Interviewer: What surface does the binder cover on this target, the Blr5530 protein from Hyphomicrobiales?

Designer: A mostly helical patch, rich in arginine, with exposed leucines and short loops. Everything here comes from computed structures, so the effects on binding are estimates that no experiment has checked.

Interviewer: The target sequence is: MLDVSKATAVGANIRQARIAKGLTLDQLARQSDLTRGYISLVERNLKIPSLAALLRMAAALEVNVANFFDPNAEPAPRYTLFRREGGNVPLFQDTFGVVPLATGRTRKMMEPFLLSPPHKSATRASHAGEELLFVINGKIAIKLDGEELVLGKGDCLYFSGETPHEVRSLGRQKAEVLVVVAQNATT

The starting design, a 64-residue minibinder, is: MSLEELEFAFEKAFDKMDEAFLDSLEEIAKKYGIDRETVAAIYEYFDKYYQKFKNEFLEFLRSQ

Backbone model:
């Protein structure tokens, strides 16, 4: 089971970043193309943000999305190692279905995540940057600007994140997908 | 002070009011055992009308 304190920290970290940028909820909503009420609930951990929402807020706040998970990370060493601890705990028990990789370092050009898409249609996503999807297990359907593609284990799709896209799992079990988002460097 | 600066000042005031409402709502939820989904629903109901009020207030302000 995912630690509740970690989920709580994401919302608080978003709020802290917004206040540090000097933005109102309305300003962030306009700049991220989200609603003010959604952002307010997310900051309070009353709504769980999608990956797309996180990326749009990060872009509006001019921070790396990883700052929402670890806002106090120091400059990283030459490498960081993420090890999946044993068993099924807590990979996708978070209601996000999103597991950040490479936490604990700052100023990344690539943001890698493990994603477990829901079986029902997900919220339409659109965000800055380029995106790579690699199917680790299972099958997915991705609707990319109106075209639907089916990807299975080992398939890779590379596209502009600005292209509207919706990802859902196919089959009995939710798929596991590596997602890497490359964003413009922040200064 | 420009109109944009004044609108920003009121947007900040509206953020403080939103936070005060959510603080109180969370205290009520803790005291009466209201779950997160219900708290979010109550806030969404409040926010629907709060947004309408804010927009009308800002239009009033611009007309002055």
């Amino acid at each position: 089971m995912l630690d509740v304190s970690k989920a709580t920290a994401v919302g608080a970290n978003i709020r802290q970043a917004r206040i540090a940028k000097g933005l109102t909820l309305d300003q962030l909503a306009r700049q991220s193309d989200l609603t003010r009420g959604y952002i307010s609930l997310v900051e309070r951990n009353l709504k769980i943000p999608s990956l797309a929402a996180l990326l749009r807020m990060a872009a509006a706040l001019e921070v790396n999305v990883a700052n929402f998970f670890d806002p106090n990370a120091e400059p990283a060493p030459r490498y960081t190692l993420f090890r999946r601890e044993g068993g099924n705990v807590p990979l996708f028990q978070d209601t996000f279905g999103v597991v950040p990789l490479a936490t604990g370092r700052t100023r990344k050009m690539m943001e890698p995540f493990l994603l477990s898409p829901p079986h029902k249609s997900a919220t339409r996503a659109s965000h800055a940057g380029e995106e790579l999807l690699f199917v680790i297990n299972g099958k997915i359907a991705i609707k990319l600007d109106g075209e639907e593609l089916v990807l299975g284990k080992g398939d890779c799709l590379y596209f502009s994140g600005e292209t509207p896209h919706e990802v859902r799992s196919l089959g009995r079990q939710k798929a596991e997908v590596l997602v890497v988002v490359a964003q413009n460097a922040t200064t | 002070m420009s109109l944009e600066e004044l609108e920003f000042a009121f947007e900040k005031a509206f953020d403080k009011m939103d936070e005060a409402f959510l603080d109180s709502l969370e205290e009520i939820a803790k005291k009466y055992g209201i779950d997160r989904e219900t708290v979010a629903a109550i806030y969404e109901y409040f926010d629907k009308y709060y947004q309408k009020f804010k927009n009308e207030f800002l239009e009033f302000l611009r007309s002055q």

How do they meet?

Designer: The binder's first helix presents acidic side chains to target Arg15, Arg18, Arg30, Arg36 and Arg44. Its second helix lies against target Gly37, Ser40, Leu41 and Leu46. Each variant changes the binder and is compared with the incumbent, the best design so far.

Interviewer: What about glutamate 19 to alanine with alanine 40 to leucine?

Designer: Glu19 forms a salt bridge with target Arg15, and Ala40 touches target Leu41. The modelled interface is essentially unchanged, so the incumbent stays. Leu40 reaches target Leu46 as well as Leu41, but the Arg15 bridge goes, as does the one between binder Glu11 and target Arg30. Added packing may offset lost charge pairing.

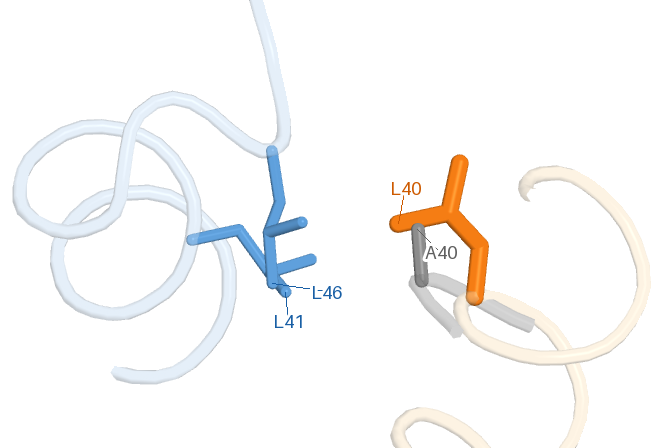
Alanine 40 to leucine beside target Leu41 and Leu46, with the old side chain gray, the new one orange and target residues blue. Each close-up shows one of several predicted models, with close polar atoms joined by dashes; some don't hold up in repeat predictions, and the text doesn't count them.

Interviewer: And tyrosine 43 to leucine?

Designer: Tyr43 rests on target Gly37, Ser40 and Leu41 and hydrogen-bonds to Ser40. The change is computed to be unfavorable. Of those partners, leucine keeps only Leu41. Glycine leaves room for a flat ring against the target's helix, and a shorter side chain without a hydroxyl probably cannot replace that fit.

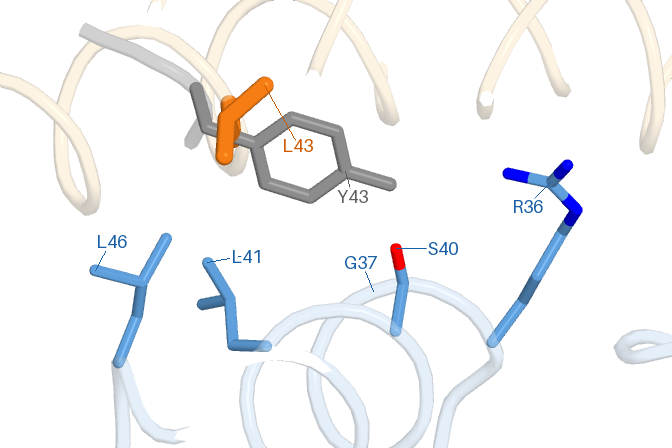
Tyrosine 43 to leucine, with target Gly37, Ser40 and Leu41.

Interviewer: How about aspartate 23 to methionine, tyrosine 43 to valine and glutamine 51 to asparagine?

Designer: Asp23 pairs with target Arg44, Tyr43 covers the patch around target Ser40, and Gln51 touches target Arg36. The result is a large predicted loss, with no reliable placement of the binder. Removing the ring and a charge pair could both contribute, but their shares are unknown.

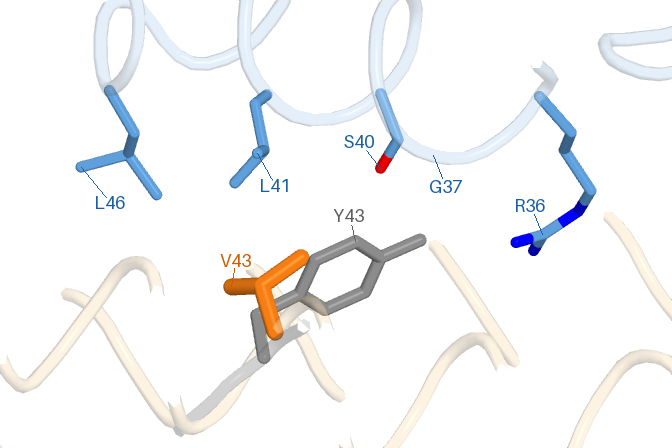
Tyrosine 43 to valine, near target Gly37, Ser40 and Leu41.

Interviewer: What does asparagine 55 to lysine do?

Designer: Asn55, on the second helix, has no consistent target contact. The modelled interface deteriorates. Lysine finds no partner either, and binder Gln51 loses its contact with target Arg36. Extra positive charge may be unwelcome near this basic surface, though the contacts offer no clear explanation.

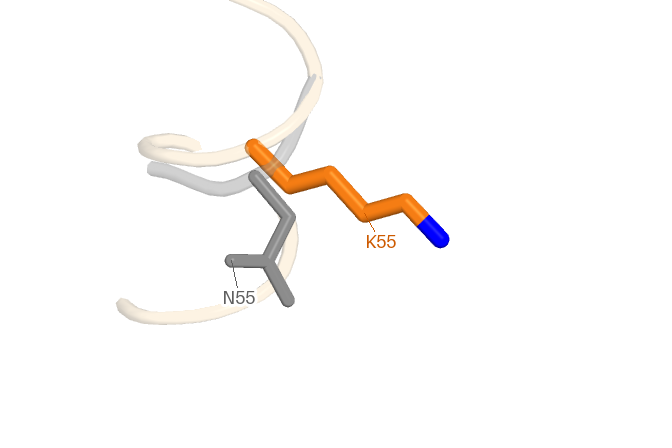
Asparagine 55 to lysine, with no target residue close enough to draw.

Interviewer: And glutamate 11 to tryptophan?

Designer: Glu11 packs against and hydrogen-bonds to target Thr24 and bridges to target Arg30, although it lies near the like-charged target Asp26. Tryptophan is predicted to destabilize the complex severely, leaving the binding arrangement uncertain. A bulky, neutral ring presumably cannot reproduce the carboxylate's polar interactions.

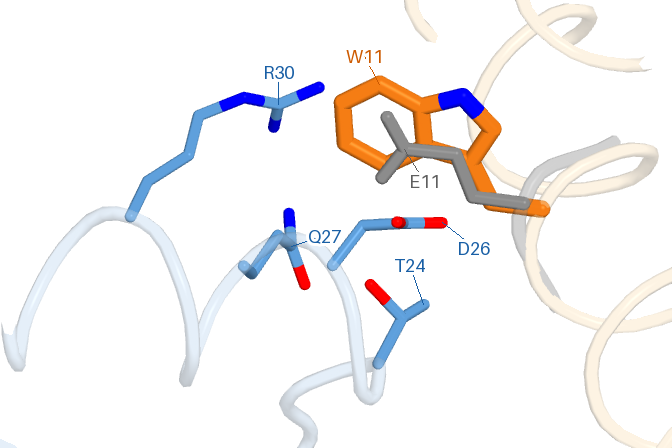
Glutamate 11 to tryptophan, among target Thr24, Asp26, Gln27 and Arg30.

Interviewer: Take glutamate 11 to asparagine with tyrosine 43 to lysine.

Designer: These residues engage target Thr24 and Arg30 from one helix, and the Ser40 patch from the other. The pair is computed to be strongly unfavorable, and no convincing complex emerges. Asparagine is shorter and uncharged, while lysine puts a positive charge where a ring sat. Either could be responsible.

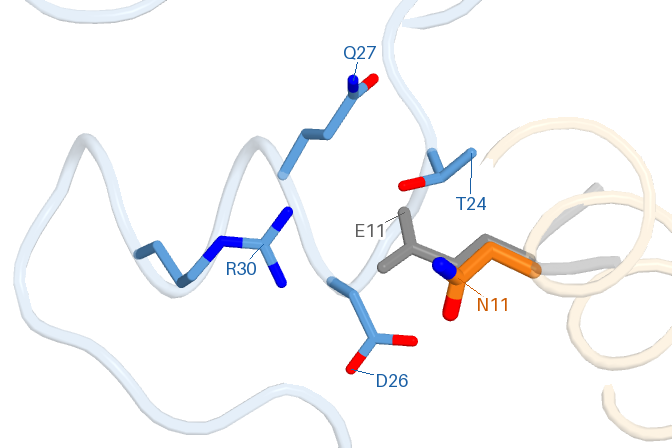
Glutamate 11 to asparagine, laid onto the earlier design's pose, near target Thr24 and Arg30.

Interviewer: What about glutamate 19 to leucine, alanine 40 to serine and tyrosine 43 to lysine?

Designer: The original residues meet target Arg15, Leu41 and the Ser40 patch, respectively. The modelled interface deteriorates sharply, and the binder's position is unresolved. Losing the tyrosine is a recurring suspect, but this variant also removes a salt bridge and sets a polar group beside a leucine.

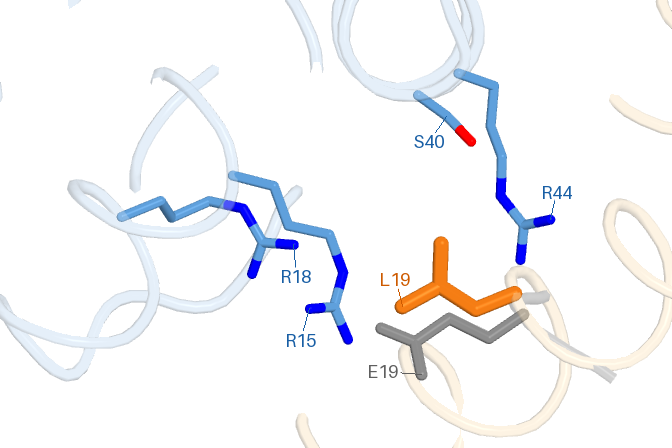
Glutamate 19 to leucine, laid onto the earlier design's pose, near target Arg15 and Arg44.

Interviewer: And aspartate 15 to glycine with glutamate 26 to lysine?

Designer: Asp15 bridges target Arg18 and Arg36, touches Thr24 and Leu25, and hydrogen-bonds to the Leu25 backbone. Binder Glu26 pairs with target Arg44. This gives a large predicted loss, without a dependable pose. Glycine removes the side chain and may loosen the helix, while lysine could repel Arg44.

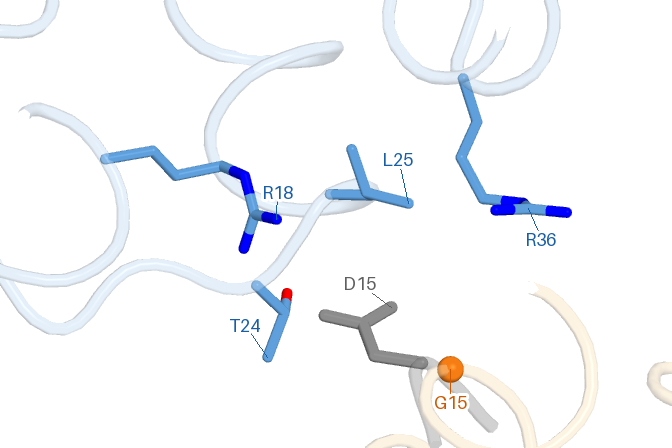
Aspartate 15 to glycine, among target Arg18, Thr24, Leu25 and Arg36.

Interviewer: What happens with phenylalanine 8 to tyrosine?

Designer: Phe8 lies against target Thr24 and Gln27. The change is predicted to stabilize the complex, and this variant becomes the incumbent. Tyrosine keeps that packing and adds a hydrogen bond to the backbone of target Gly22. Loops often leave backbone groups exposed, and the hydroxyl probably exploits one without disturbing the ring.

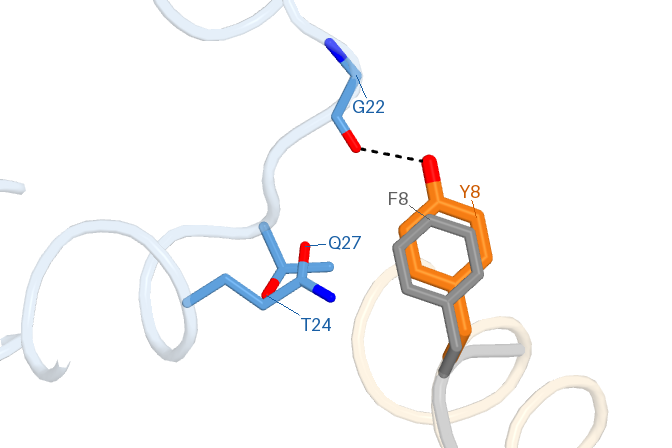
Phenylalanine 8 to tyrosine, with target Gly22, Thr24 and Gln27.

Interviewer: How about glutamate 19 to glutamine with glutamate 26 to tyrosine?

Designer: These glutamates pair with target Arg15 and Arg44, respectively. Replacing them is computed to be very unfavorable. Gln19 only grazes those arginines, and Tyr26 has no lasting contact. The earlier variant with Ala19 held its ground, so the cost may come from position 26 or from removing both charges.

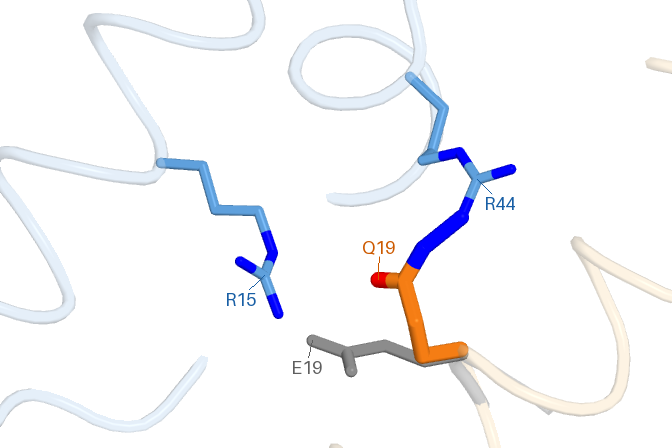
Glutamate 19 to glutamine, beside target Arg15 and Arg44.

Interviewer: And lysine 12 to glutamate with arginine 36 to tryptophan?

Designer: Lys12 just brushes target Thr24. The binder's own Arg36 touches target Leu46 and hydrogen-bonds to the backbone of target Asn45. The predicted loss is large, and no trustworthy pose remains. Tryptophan might crowd that loop, but the charge reversal at position 12 cannot be excluded.

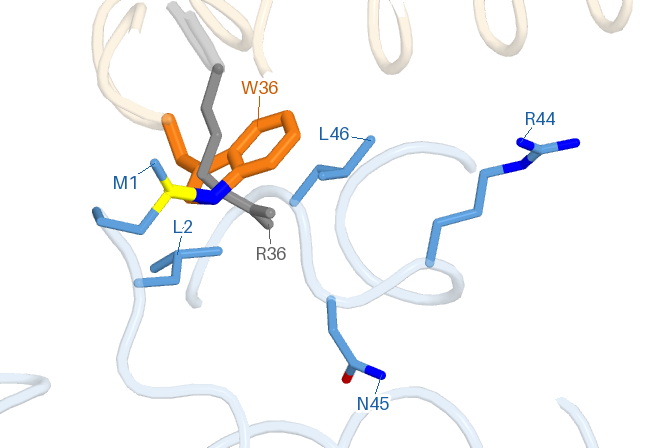
Binder arginine 36 to tryptophan, near target Arg44, Asn45 and Leu46.

Interviewer: What about tyrosine 8 to phenylalanine with glutamate 19 to isoleucine?

Designer: Tyr8 bonds to the target's Gly22 backbone, and Glu19 to target Arg15. The modelled interface deteriorates badly, with no well-defined placement. This is simply the starting design with Ile19, so suspicion falls there. A branched hydrophobic side chain may fit between arginines less easily than a small alanine.

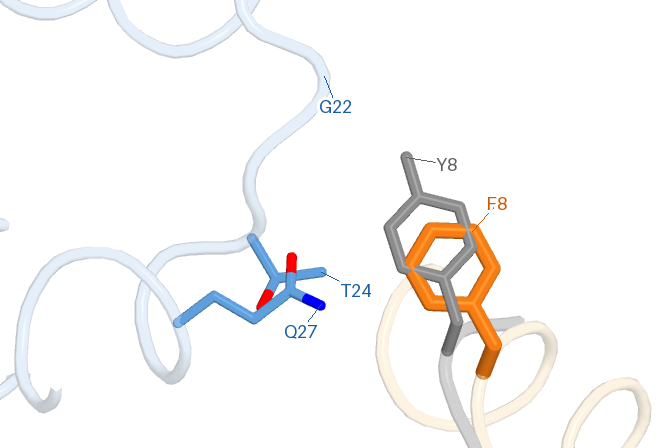
Tyrosine 8 to phenylalanine, with target Gly22, Thr24 and Gln27.

Interviewer: Consider tyrosine 50 to leucine with lysine 52 to isoleucine.

Designer: Tyr50 leans on target Arg36, while Lys52 has no regular partner. Together they yield a predicted gain, and both enter the incumbent. Leu50 hardly reaches Arg36, Ile52 stays off the target, and binder Lys12 now packs against target Thr24. These contacts explain little; reduced positive charge or altered packing within the binder might help.

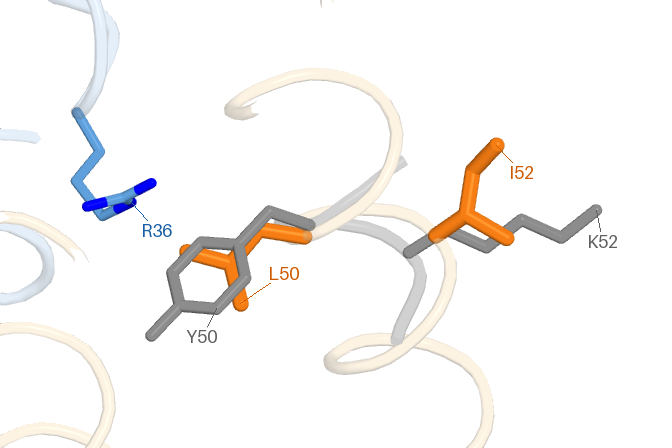
Tyrosine 50 to leucine and lysine 52 to isoleucine, with target Arg36.

Interviewer: And glutamate 19 to aspartate with aspartate 47 to asparagine?

Designer: Glu19 bridges to target Arg15, and Asp47 to target Arg36. The computed effect is about neutral, so neither is kept. Asp19 pairs with target Arg44 as well as Arg15, while Asn47 trades its salt bridge for a hydrogen bond. The effects may cancel, or both may be small.

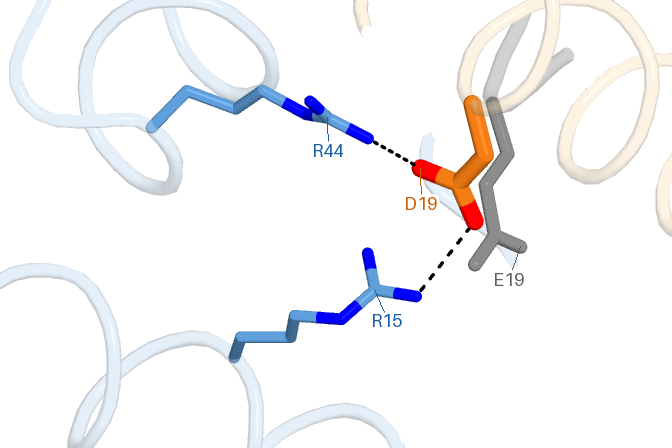
Glutamate 19 to aspartate, between target Arg15 and Arg44.

Interviewer: What does arginine 36 to glutamine do?

Designer: In the incumbent, binder Arg36 packs against target Leu46. The prediction hardly moves, and arginine stays. Glutamine keeps the contact, which suggests that a flexible side chain lying along the leucine suffices without a positive charge.

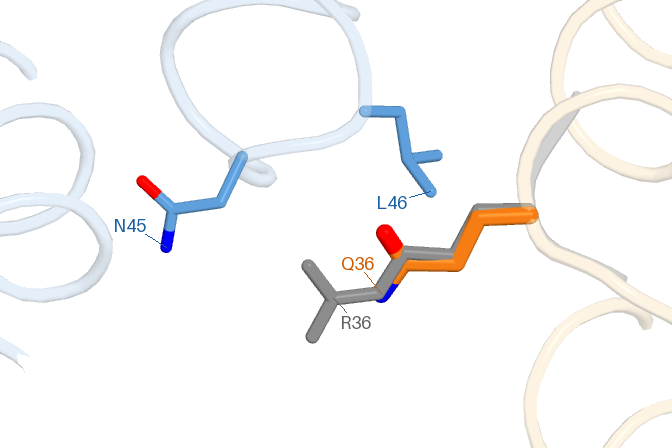
Binder arginine 36 to glutamine, beside target Asn45 and Leu46.

Interviewer: How about glutamate 19 to aspartate, valine 39 to glutamine and phenylalanine 53 to alanine?

Designer: Glu19 pairs with target Arg15 and bonds through its backbone to target Arg44. Val39 touches target Leu46, and Phe53 has no steady partner on the target. The modelled interface improves, and all three join the incumbent. Asp19 keeps those interactions and adds a salt bridge to Arg44, Gln39 still meets Leu46, and Ala53 remains out of contact. The added bridge is a plausible contributor, but it also appeared in a neutral variant, so no change earns sole credit.

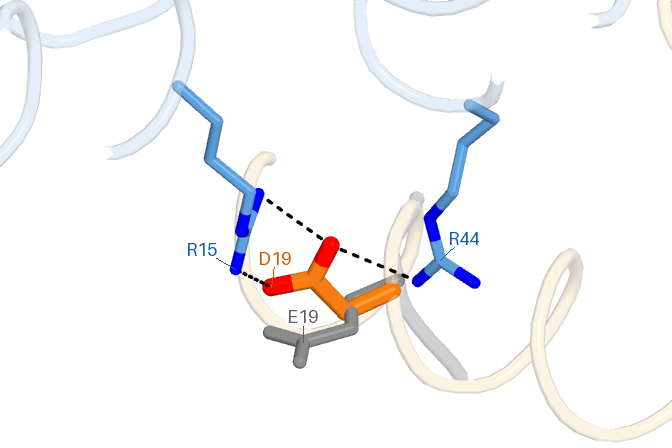
Glutamate 19 to aspartate, with target Arg15 and Arg44.

Interviewer: And aspartate 15 to isoleucine, glutamine 39 to glutamate and tyrosine 43 to glutamate?

Designer: Asp15 links target Arg18, Arg36 and the Leu25 backbone, Gln39 touches target Leu46, and Tyr43 covers the Ser40 patch. The combination is predicted to destabilize the complex greatly, leaving no credible pose. It plausibly fails by putting hydrophobic bulk among arginines and charges beside leucines.

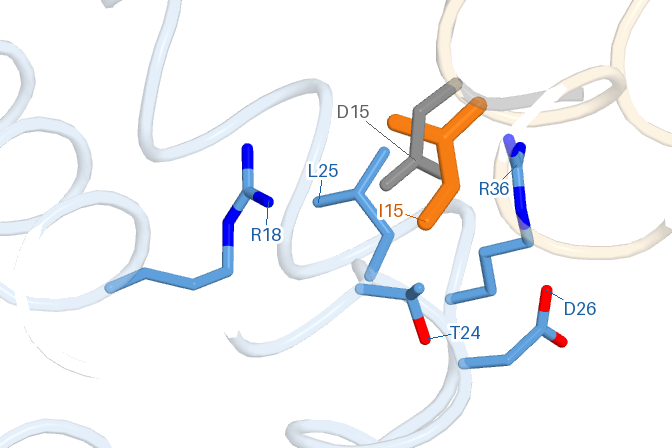
Aspartate 15 to isoleucine, laid onto the earlier design's pose, near target Arg18, Leu25 and Arg36.

Interviewer: What about aspartate 18 to glutamate, aspartate 19 to glutamate and glutamate 37 to aspartate?

Designer: Asp18 touches target Leu25, bridges to Arg36 and hydrogen-bonds to Ser40. Asp19 pairs with target Arg15 and Arg44, while Glu37 makes no consistent contact. The outcome is a large predicted loss, with the pose in doubt despite unchanged charge. Earlier incumbents accommodate Glu19, so the extra length at position 18 is a likelier cause, though untested alone.

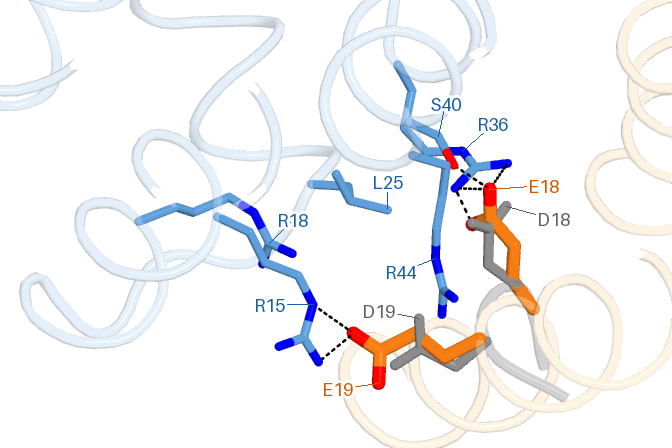
Aspartate 18 to glutamate and aspartate 19 to glutamate, near target Arg15, Arg36, Ser40 and Arg44.

Interviewer: Which design comes out best?

Designer: The one carrying Tyr8, Asp19, Gln39, Leu50, Ile52 and Ala53. It shows a large predicted gain over the start, with a confidently modelled interface. Its sequence is: MSLEELEYAFEKAFDKMDDAFLDSLEEIAKKYGIDRETQAAIYEYFDKYLQIAKNEFLEFLRSQ

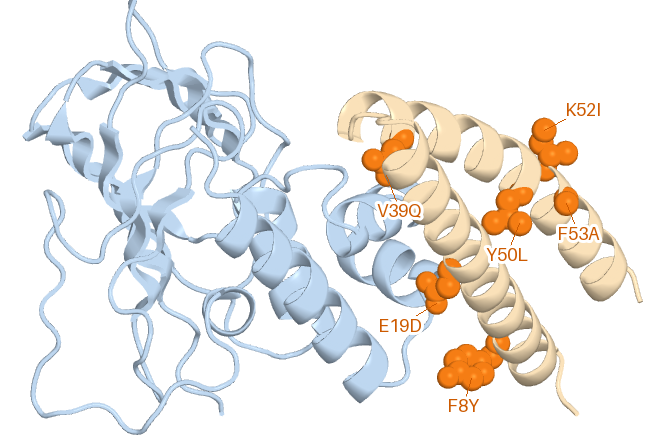
The final complex, with the target pale blue, the binder pale orange and side chains that differ from the start as orange spheres.

Interviewer: So what does this target want from a binder?

Designer: The predictions favor an acidic first helix matched to the target's arginines: binder Glu11 for Arg30, Asp15 for Arg18 and Arg36, Asp18 for Arg36 and Ser40, Asp19 for Arg15 and Arg44, and Asp23 and Glu26 for Arg44. Of these, only Glu11 is tested alone.

They also favor tyrosine at binder position 8, reaching the target's Gly22 backbone, and at 43, covering target Gly37, Ser40 and Leu41. Binder positions 36, 39 and 40 appear more flexible, with several side chains able to pack against the target's leucines.

They argue against bulky hydrophobic residues in place of the central acids, against losing the ring at 43, and against adding lysine at 55. Even swaps between aspartate and glutamate deserve caution, because reach seems to matter alongside charge.